# Side-chain variants of a nanobody against a copper-binding protein

The target was a copper-binding protein from Pseudomonadota.

Target sequence: MDMKPSTQASQAAKPVTAEIKKIDLQAGKVTLKHGPIENLGMPAMTMAFPVKDAGSLKSFKEGDPVNAVFGQASGTATVPELRRR

Starting nanobody, numbered sequentially along the chain: DVQLVESGGGLVQAGGSLRLSCAASGFTSSDYFDYWGRQAPGKGREWVSGISDGGSDTYYADSVKGRFTISRDNAKNTLYLQMNNLKPEDTALYYCARFNLNNIKELYWGQGTQVTVSS

In silico complex, binder last:
Amino acid sequence: MDMKPSTQASQAAKPVTAEIKKIDLQAGKVTLKHGPIENLGMPAMTMAFPVKDAGSLKSFKEGDPVNAVFGQASGTATVPELRRR
Amino acid sequence: DVQLVESGGGLVQAGGSLRLSCAASGFTSSDYFDYWGRQAPGKGREWVSGISDGGSDTYYADSVKGRFTISRDNAKNTLYLQMNNLKPEDTALYYCARFNLNNIKELYWGQGTQVTVSS
């Protein structure tokens, strides 16, 4: 069975460029200096975000340039996954 | 109903100081990230400073580090921005914003307070 990517992108989140400023493995949070986040109406800023999989943070370090996609599940803001740039 | 109301703006000479306040009312949760933004004529909105929901972490745009200090008084439901060594380029409409980490559609804005820094 072949599933196509989303056929409607009206609410699709775009990747946001960011720099990792702090990693807190115990809290499962990452602090990002990020560009504007259009789907959240947020300007470029620095803020700590919860991540979906705290274990994924082990492969990153402070200063890493990343791309992040911000979305929500049941109205809760999350950082889905980070990708090194 | 929820409300954010800024105050403390005004006209000040370069090198001067102002303290802005943002009074919050009607909010039913404490899981908010608060921040100050500003908008100068002919420019887009610029983030200035933010504070974590617990108040333990503060963040600043590079252009204001060392001059501005954000703080929050949870007992009074009030966010503050102490602005020192003001420069003409700090002239803008300053607004506070509150973002609910548990519901991203709950981004609230105040009407803003004008800060004008004369040379």

All structures and binding outcomes described here were computed predictions, not measurements.

## 1. Valine in place of Tyr59

Were the binder to take on valine in place of Tyr59, in CDR2, the predicted result would be a loss of binding. The tyrosine had rested against target Thr31 and Thr46, whereas the variant could not be placed reliably. Valine was probably too short to cover these threonines, and tyrosine stayed.

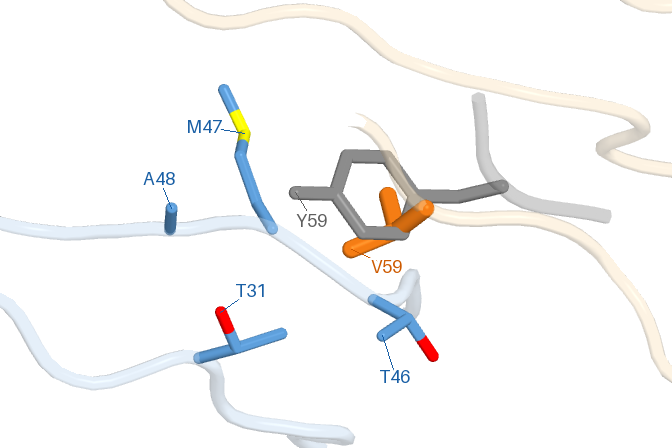
Valine (orange) in place of Tyr59 (gray), with target Thr31, Thr46, Met47 and Ala48 in blue. Throughout, dashed lines are the polar contacts of just the one model drawn; the text goes by what most predictions agree on, which may be fewer bonds.

## 2. Phenylalanine in place of Tyr35

The variant with phenylalanine in place of Tyr35, in CDR1, was compared with the starting design, and its predicted binding was about equivalent. Either ring lay against target Pro43 and Met45, suggesting that this packing did not need the hydroxyl. Binder Leu101 lost its contact with target Met47, and the swap was not adopted.

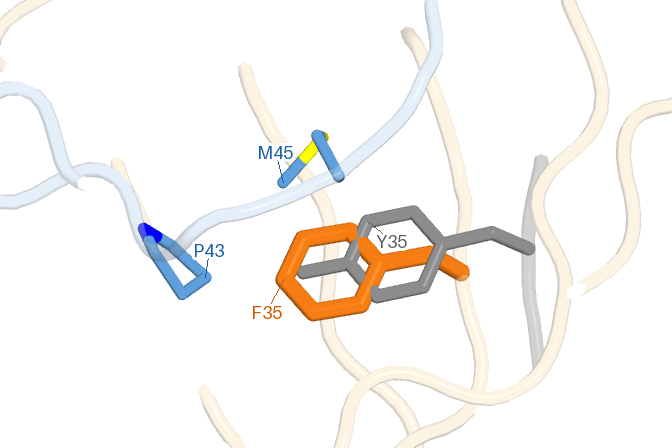
Phenylalanine in place of Tyr35, with target Pro43 and Met45.

## 3. Asparagine in place of Phe33

With asparagine in place of Phe33, in CDR1, predicted affinity increased over the starting design. Asparagine preserved the contact with target Met47 and added a hydrogen bond to the backbone of target Ala48, which a phenyl ring cannot form. Elsewhere, binder Asp57 gained a salt bridge to target Lys22 and binder Tyr59 a hydrogen bond to target Thr31, while binder Leu101 came away from Met47. The new polar contacts plausibly explained the gain, and this became the best design so far.

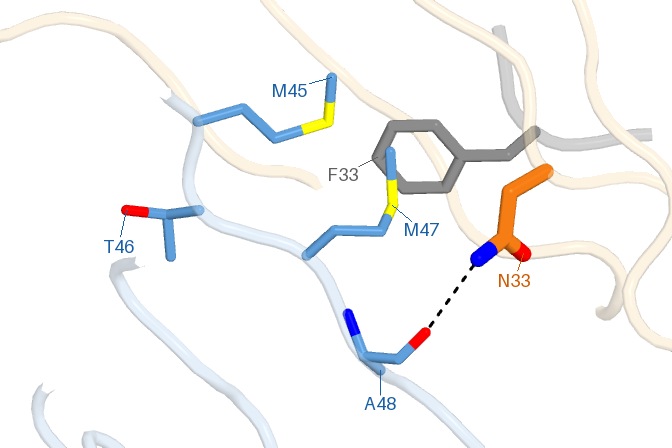
Asparagine in place of Phe33, with target Met45 through Ala48.

## 4. Serine in place of Lys105

Serine in place of Lys105, in CDR3, would be expected to cause a large loss of binding. The lysine had made no persistent contact with the target, yet the variant had no dependable binding position. The contacts did not explain this result. Lysine was retained.

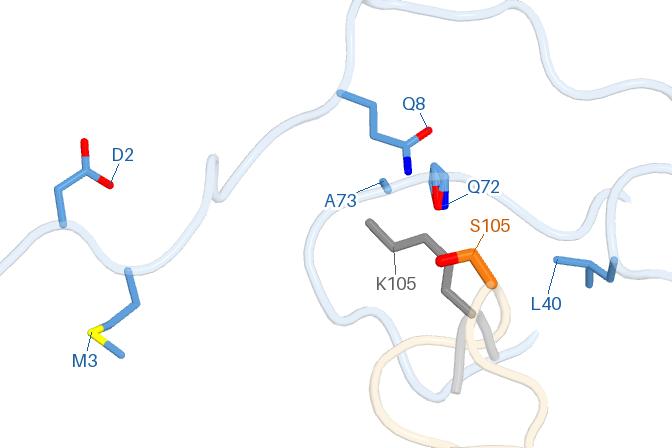
Serine in place of Lys105, with target Asp2, Met3, Gln8, Leu40, Gln72 and Ala73.

## 5. Lysine in place of Gly50

Set against the best design so far, the variant with lysine in place of Gly50, in CDR2, was predicted to bind far worse. Glycine had only grazed target Met47, and with lysine no convincing complex emerged. There was probably too little room for a long, charged side chain, and glycine remained.

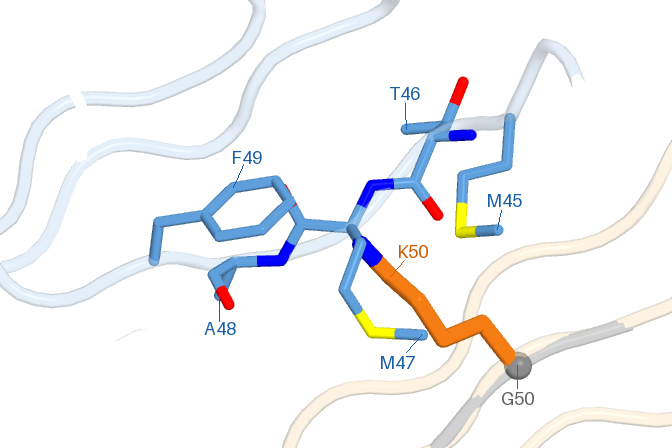
Lysine in place of Gly50, overlaid on the earlier design's pose, with target Met45 through Phe49.

## 6. Tryptophan in place of Lys105

Modelled affinity was roughly maintained with tryptophan in place of Lys105. Unlike lysine, the indole settled against target Gln11, Asn39 and Leu40. The binder shifted, bringing its Leu107 onto Leu40 and breaking the salt bridge between its Asp57 and target Lys22, so gains may have offset losses. Taken with the serine result, this suggested that size mattered more than charge here. The swap was not kept.

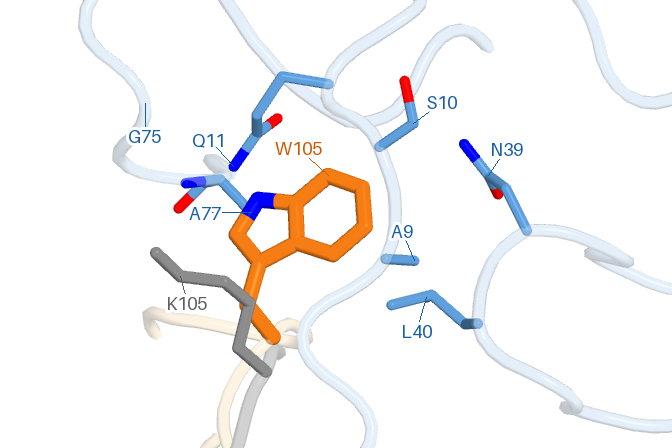
Tryptophan in place of Lys105, with target residues including Gln11, Asn39 and Leu40.

## 7. Glutamine in place of Gly50

Were the binder to carry glutamine in place of Gly50, predicted binding would fall sharply. Where glycine had sat lightly beside target Met47, glutamine left the binder's placement uncertain. Because glutamine is neutral, crowding explained its result and that of lysine better than charge did. Glycine again stayed.

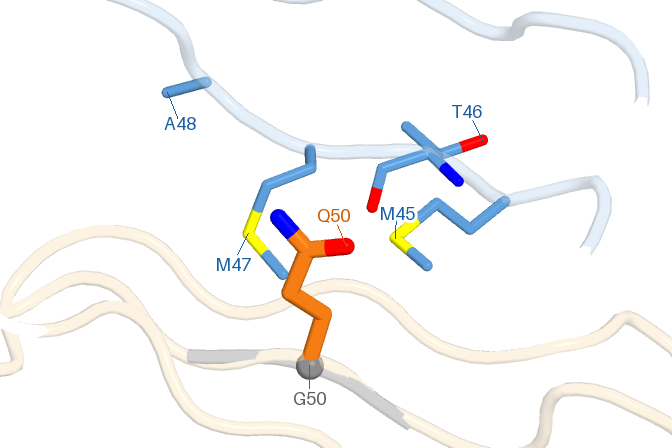
Glutamine in place of Gly50, overlaid on the earlier design's pose, with target Met45 through Ala48.

## 8. Phenylalanine in place of Leu107

The variant with phenylalanine in place of Leu107, in CDR3, was judged about equal to the best design so far in predicted binding. Leucine had skimmed target Leu40, Gly41 and Met42, while the larger ring pressed against Leu40 and Met42. Closer hydrophobic contact with this patch brought no evident benefit, and leucine was kept.

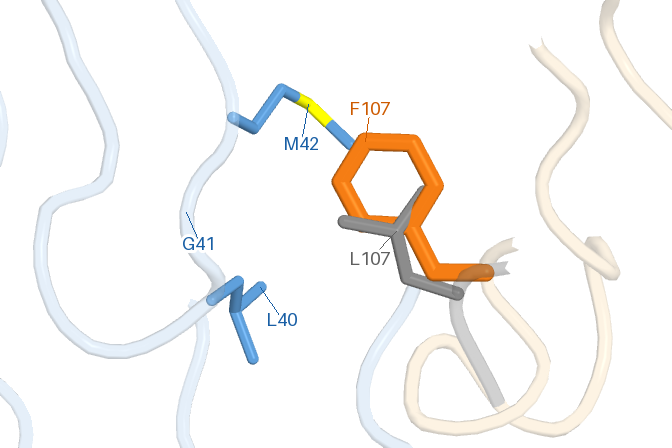
Phenylalanine in place of Leu107, with target Leu40, Gly41 and Met42.

## 9. Asparagine in place of Leu107

Computed affinity changed little with asparagine in place of Leu107. Of leucine's faint contacts, only that with target Leu40 survived. Tolerance of both a small amide and an aromatic ring implied a peripheral position. This swap was also set aside.

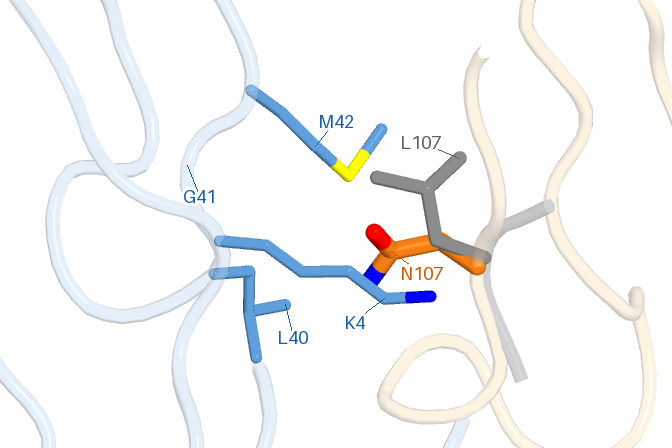
Asparagine in place of Leu107, with target Lys4, Leu40, Gly41 and Met42.

## 10. Arginine in place of Tyr35

If the binder took arginine in place of Tyr35, the expected result would be much weaker binding. Tyrosine had covered target Pro43 and Met45, but the variant gave no trustworthy arrangement. A flexible, charged side chain presumably suited this nonpolar surface poorly, and it was not carried forward.

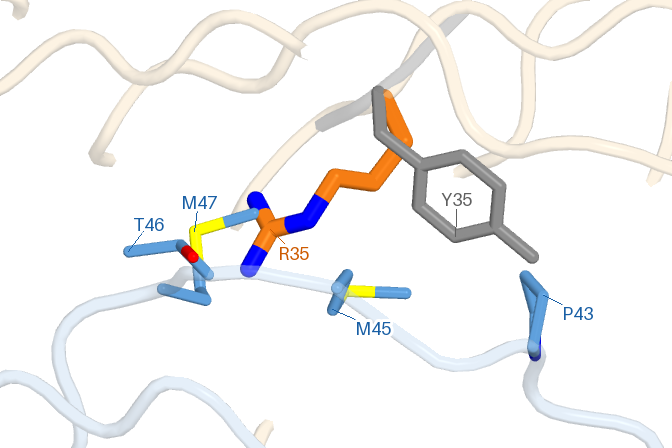
Arginine in place of Tyr35, overlaid on the earlier design's pose, with target Pro43, Met45, Thr46 and Met47.

## 11. Methionine in place of Phe99

Compared with the best design so far, the variant with methionine in place of Phe99, in CDR3, was predicted to bind worse. The ring had spanned target Met42, Met47 and Phe49, whereas methionine held only Met42. The binder moved: its Tyr35 left target Pro43 for Met42 and Met47, its Arg45 met target Met3, and its Asp57 parted from target Lys22. The patch seemed to need a ring's breadth as well as hydrophobicity, and phenylalanine remained.

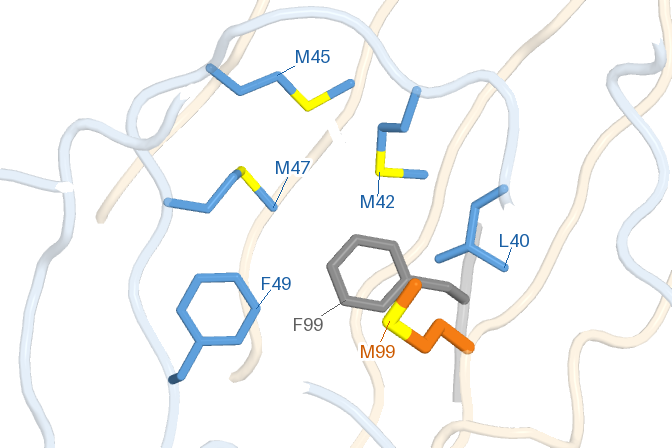
Methionine in place of Phe99, with target Leu40, Met42, Met45, Met47 and Phe49.

## 12. Serine in place of Asn102

With serine in place of Asn102, in CDR3, predicted affinity stayed about level. Asparagine had brushed target Thr76, Ala77 and Thr78, and serine brushed only Thr78, to which binder Leu101 gained a backbone hydrogen bond. Neither side chain appeared to contribute much, and asparagine was retained.

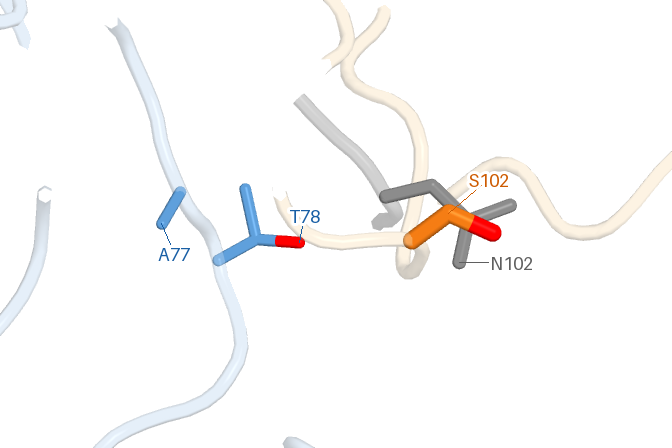
Serine in place of Asn102, with target Ala77 and Thr78.

## 13. Isoleucine in place of Tyr35

Were isoleucine to stand in place of Tyr35, the modelled result would be weaker binding. Packing against target Pro43 and Met45 gave way to glancing contact with them and Met47. Binder Phe99 reached target Met45 and binder Leu101 reached target Phe49, but the hydrogen bonds from binder Asn33 to target Ala48 and binder Tyr59 to target Thr31 disappeared. A branched aliphatic group apparently could not replace the flat ring, and the swap was dropped.

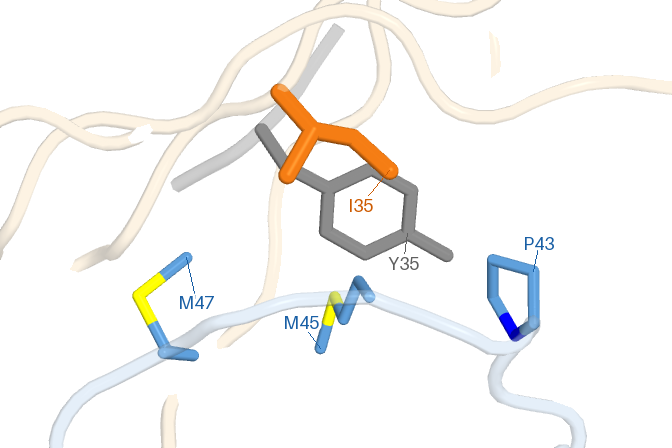
Isoleucine in place of Tyr35, with target Pro43, Met45 and Met47.

## 14. Phenylalanine in place of Tyr108

The variant with phenylalanine in place of Tyr108, in CDR3, roughly matched the best design so far in computed binding. Neither ring engaged the target consistently, which probably made the hydroxyl dispensable. The salt bridge from binder Asp57 to target Lys22 vanished without apparent cost. Tyrosine stayed.

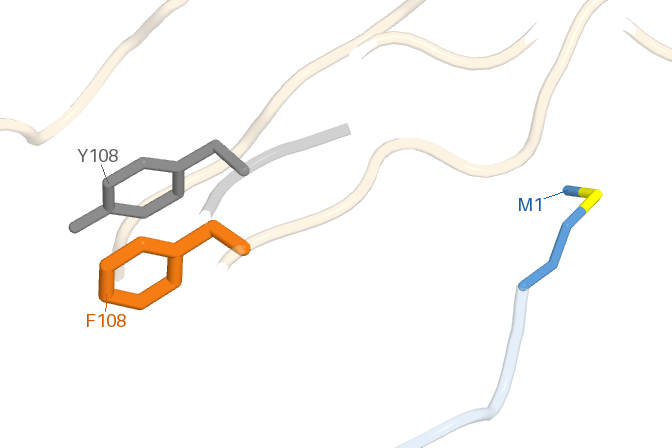
Phenylalanine in place of Tyr108, with target Met1.

## 15. Phenylalanine in place of Tyr35, alongside Asn33

With phenylalanine in place of Tyr35, now in a binder carrying Asn33, predicted affinity increased. The ring lay against target Pro43 and Met45 just as tyrosine had, so the contacts did not explain the gain. Since the same swap had been neutral alongside Phe33, the value of removing the hydroxyl may have depended on that neighbour. This became the best design so far.

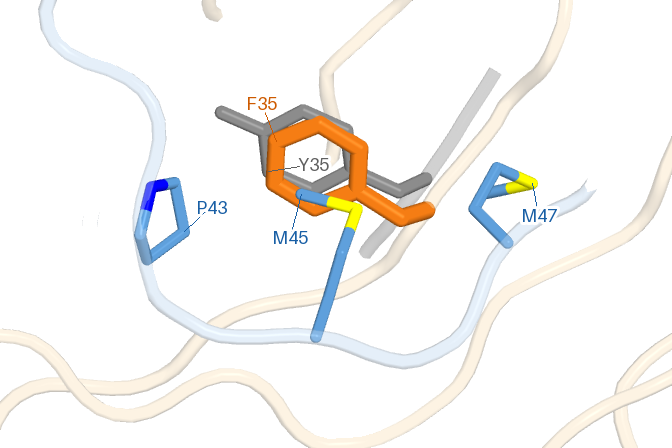
Phenylalanine in place of Tyr35, with target Pro43, Met45 and Met47.

## 16. Proline in place of Leu101

Were the binder to take on proline in place of Leu101, in CDR3, the predicted result would be improved binding. Leucine had made marginal contact with target Pro50 and Val79, and proline touched these and Phe49 just as lightly. Binder Asn103, however, gained a hydrogen bond to target Thr78. Proline restricts the backbone and may have held the loop in a suitable shape. The swap was kept.

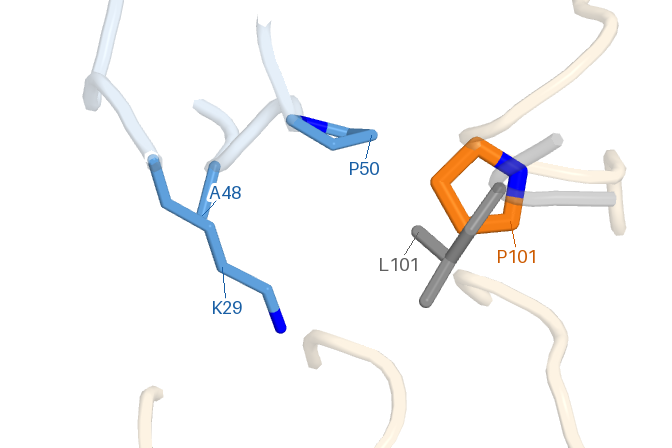
Proline in place of Leu101, with target Lys29, Ala48 and Pro50.

## The best design and the target's preferences

The best design overall combined Asn33, Phe35 and Pro101, and was predicted to bind far better than the starting nanobody.

Final sequence: DVQLVESGGGLVQAGGSLRLSCAASGFTSSDYNDFWGRQAPGKGREWVSGISDGGSDTYYADSVKGRFTISRDNAKNTLYLQMNNLKPEDTALYYCARFNPNNIKELYWGQGTQVTVSS

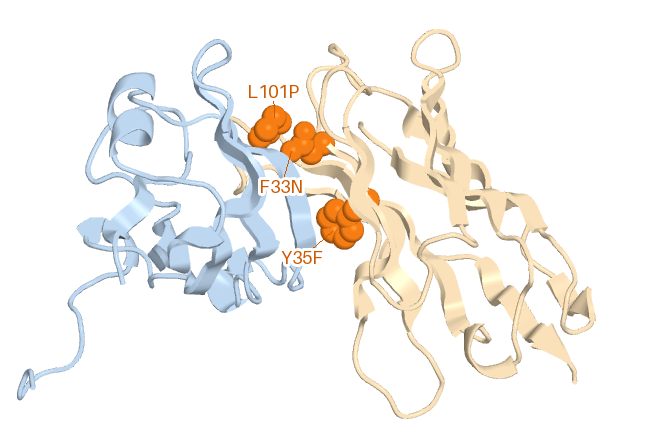
The whole final complex, with the target pale blue, the binder pale orange and the side chains differing from the start as orange spheres.

The predictions favored aromatic cover for the target's methionine-rich surface. In the final model, binder Phe35 and framework Trp47 lay against target Pro43 and Met45, binder Tyr59 against target Thr31, Thr46 and Met47, and binder Phe99 against target Met42, Met47 and Phe49. Binder Ile104 extended this hydrophobic contact to target Leu40, Phe49 and Phe70, while binder Lys105 and Leu107 met target Leu40 and Met42, respectively.

Polar contacts complemented the packing. Binder Asn33 hydrogen-bonded to the backbone of target Ala48, binder Asn103 and the Asn102 backbone bonded to target Thr78, and binder Asp53 formed a salt bridge with target Lys29. The roles of binder Trp47, Asp53, Asn103 and Ile104 rested on modelled contacts alone, as none was varied.

Among the binder residues compared, the predictions favored a small hydrogen-bonding amide at 33, rings at 35, 59 and 99, glycine at 50, proline at 101 and a large side chain at 105. Phenylalanine was preferred at 35 once Asn33 was present, while positions 102, 107 and 108 tolerated the swaps tried. The predictions argued against replacing the rings at 35, 59 or 99 with aliphatic chains, and most strongly against bulk at 50, arginine at 35 and serine at 105.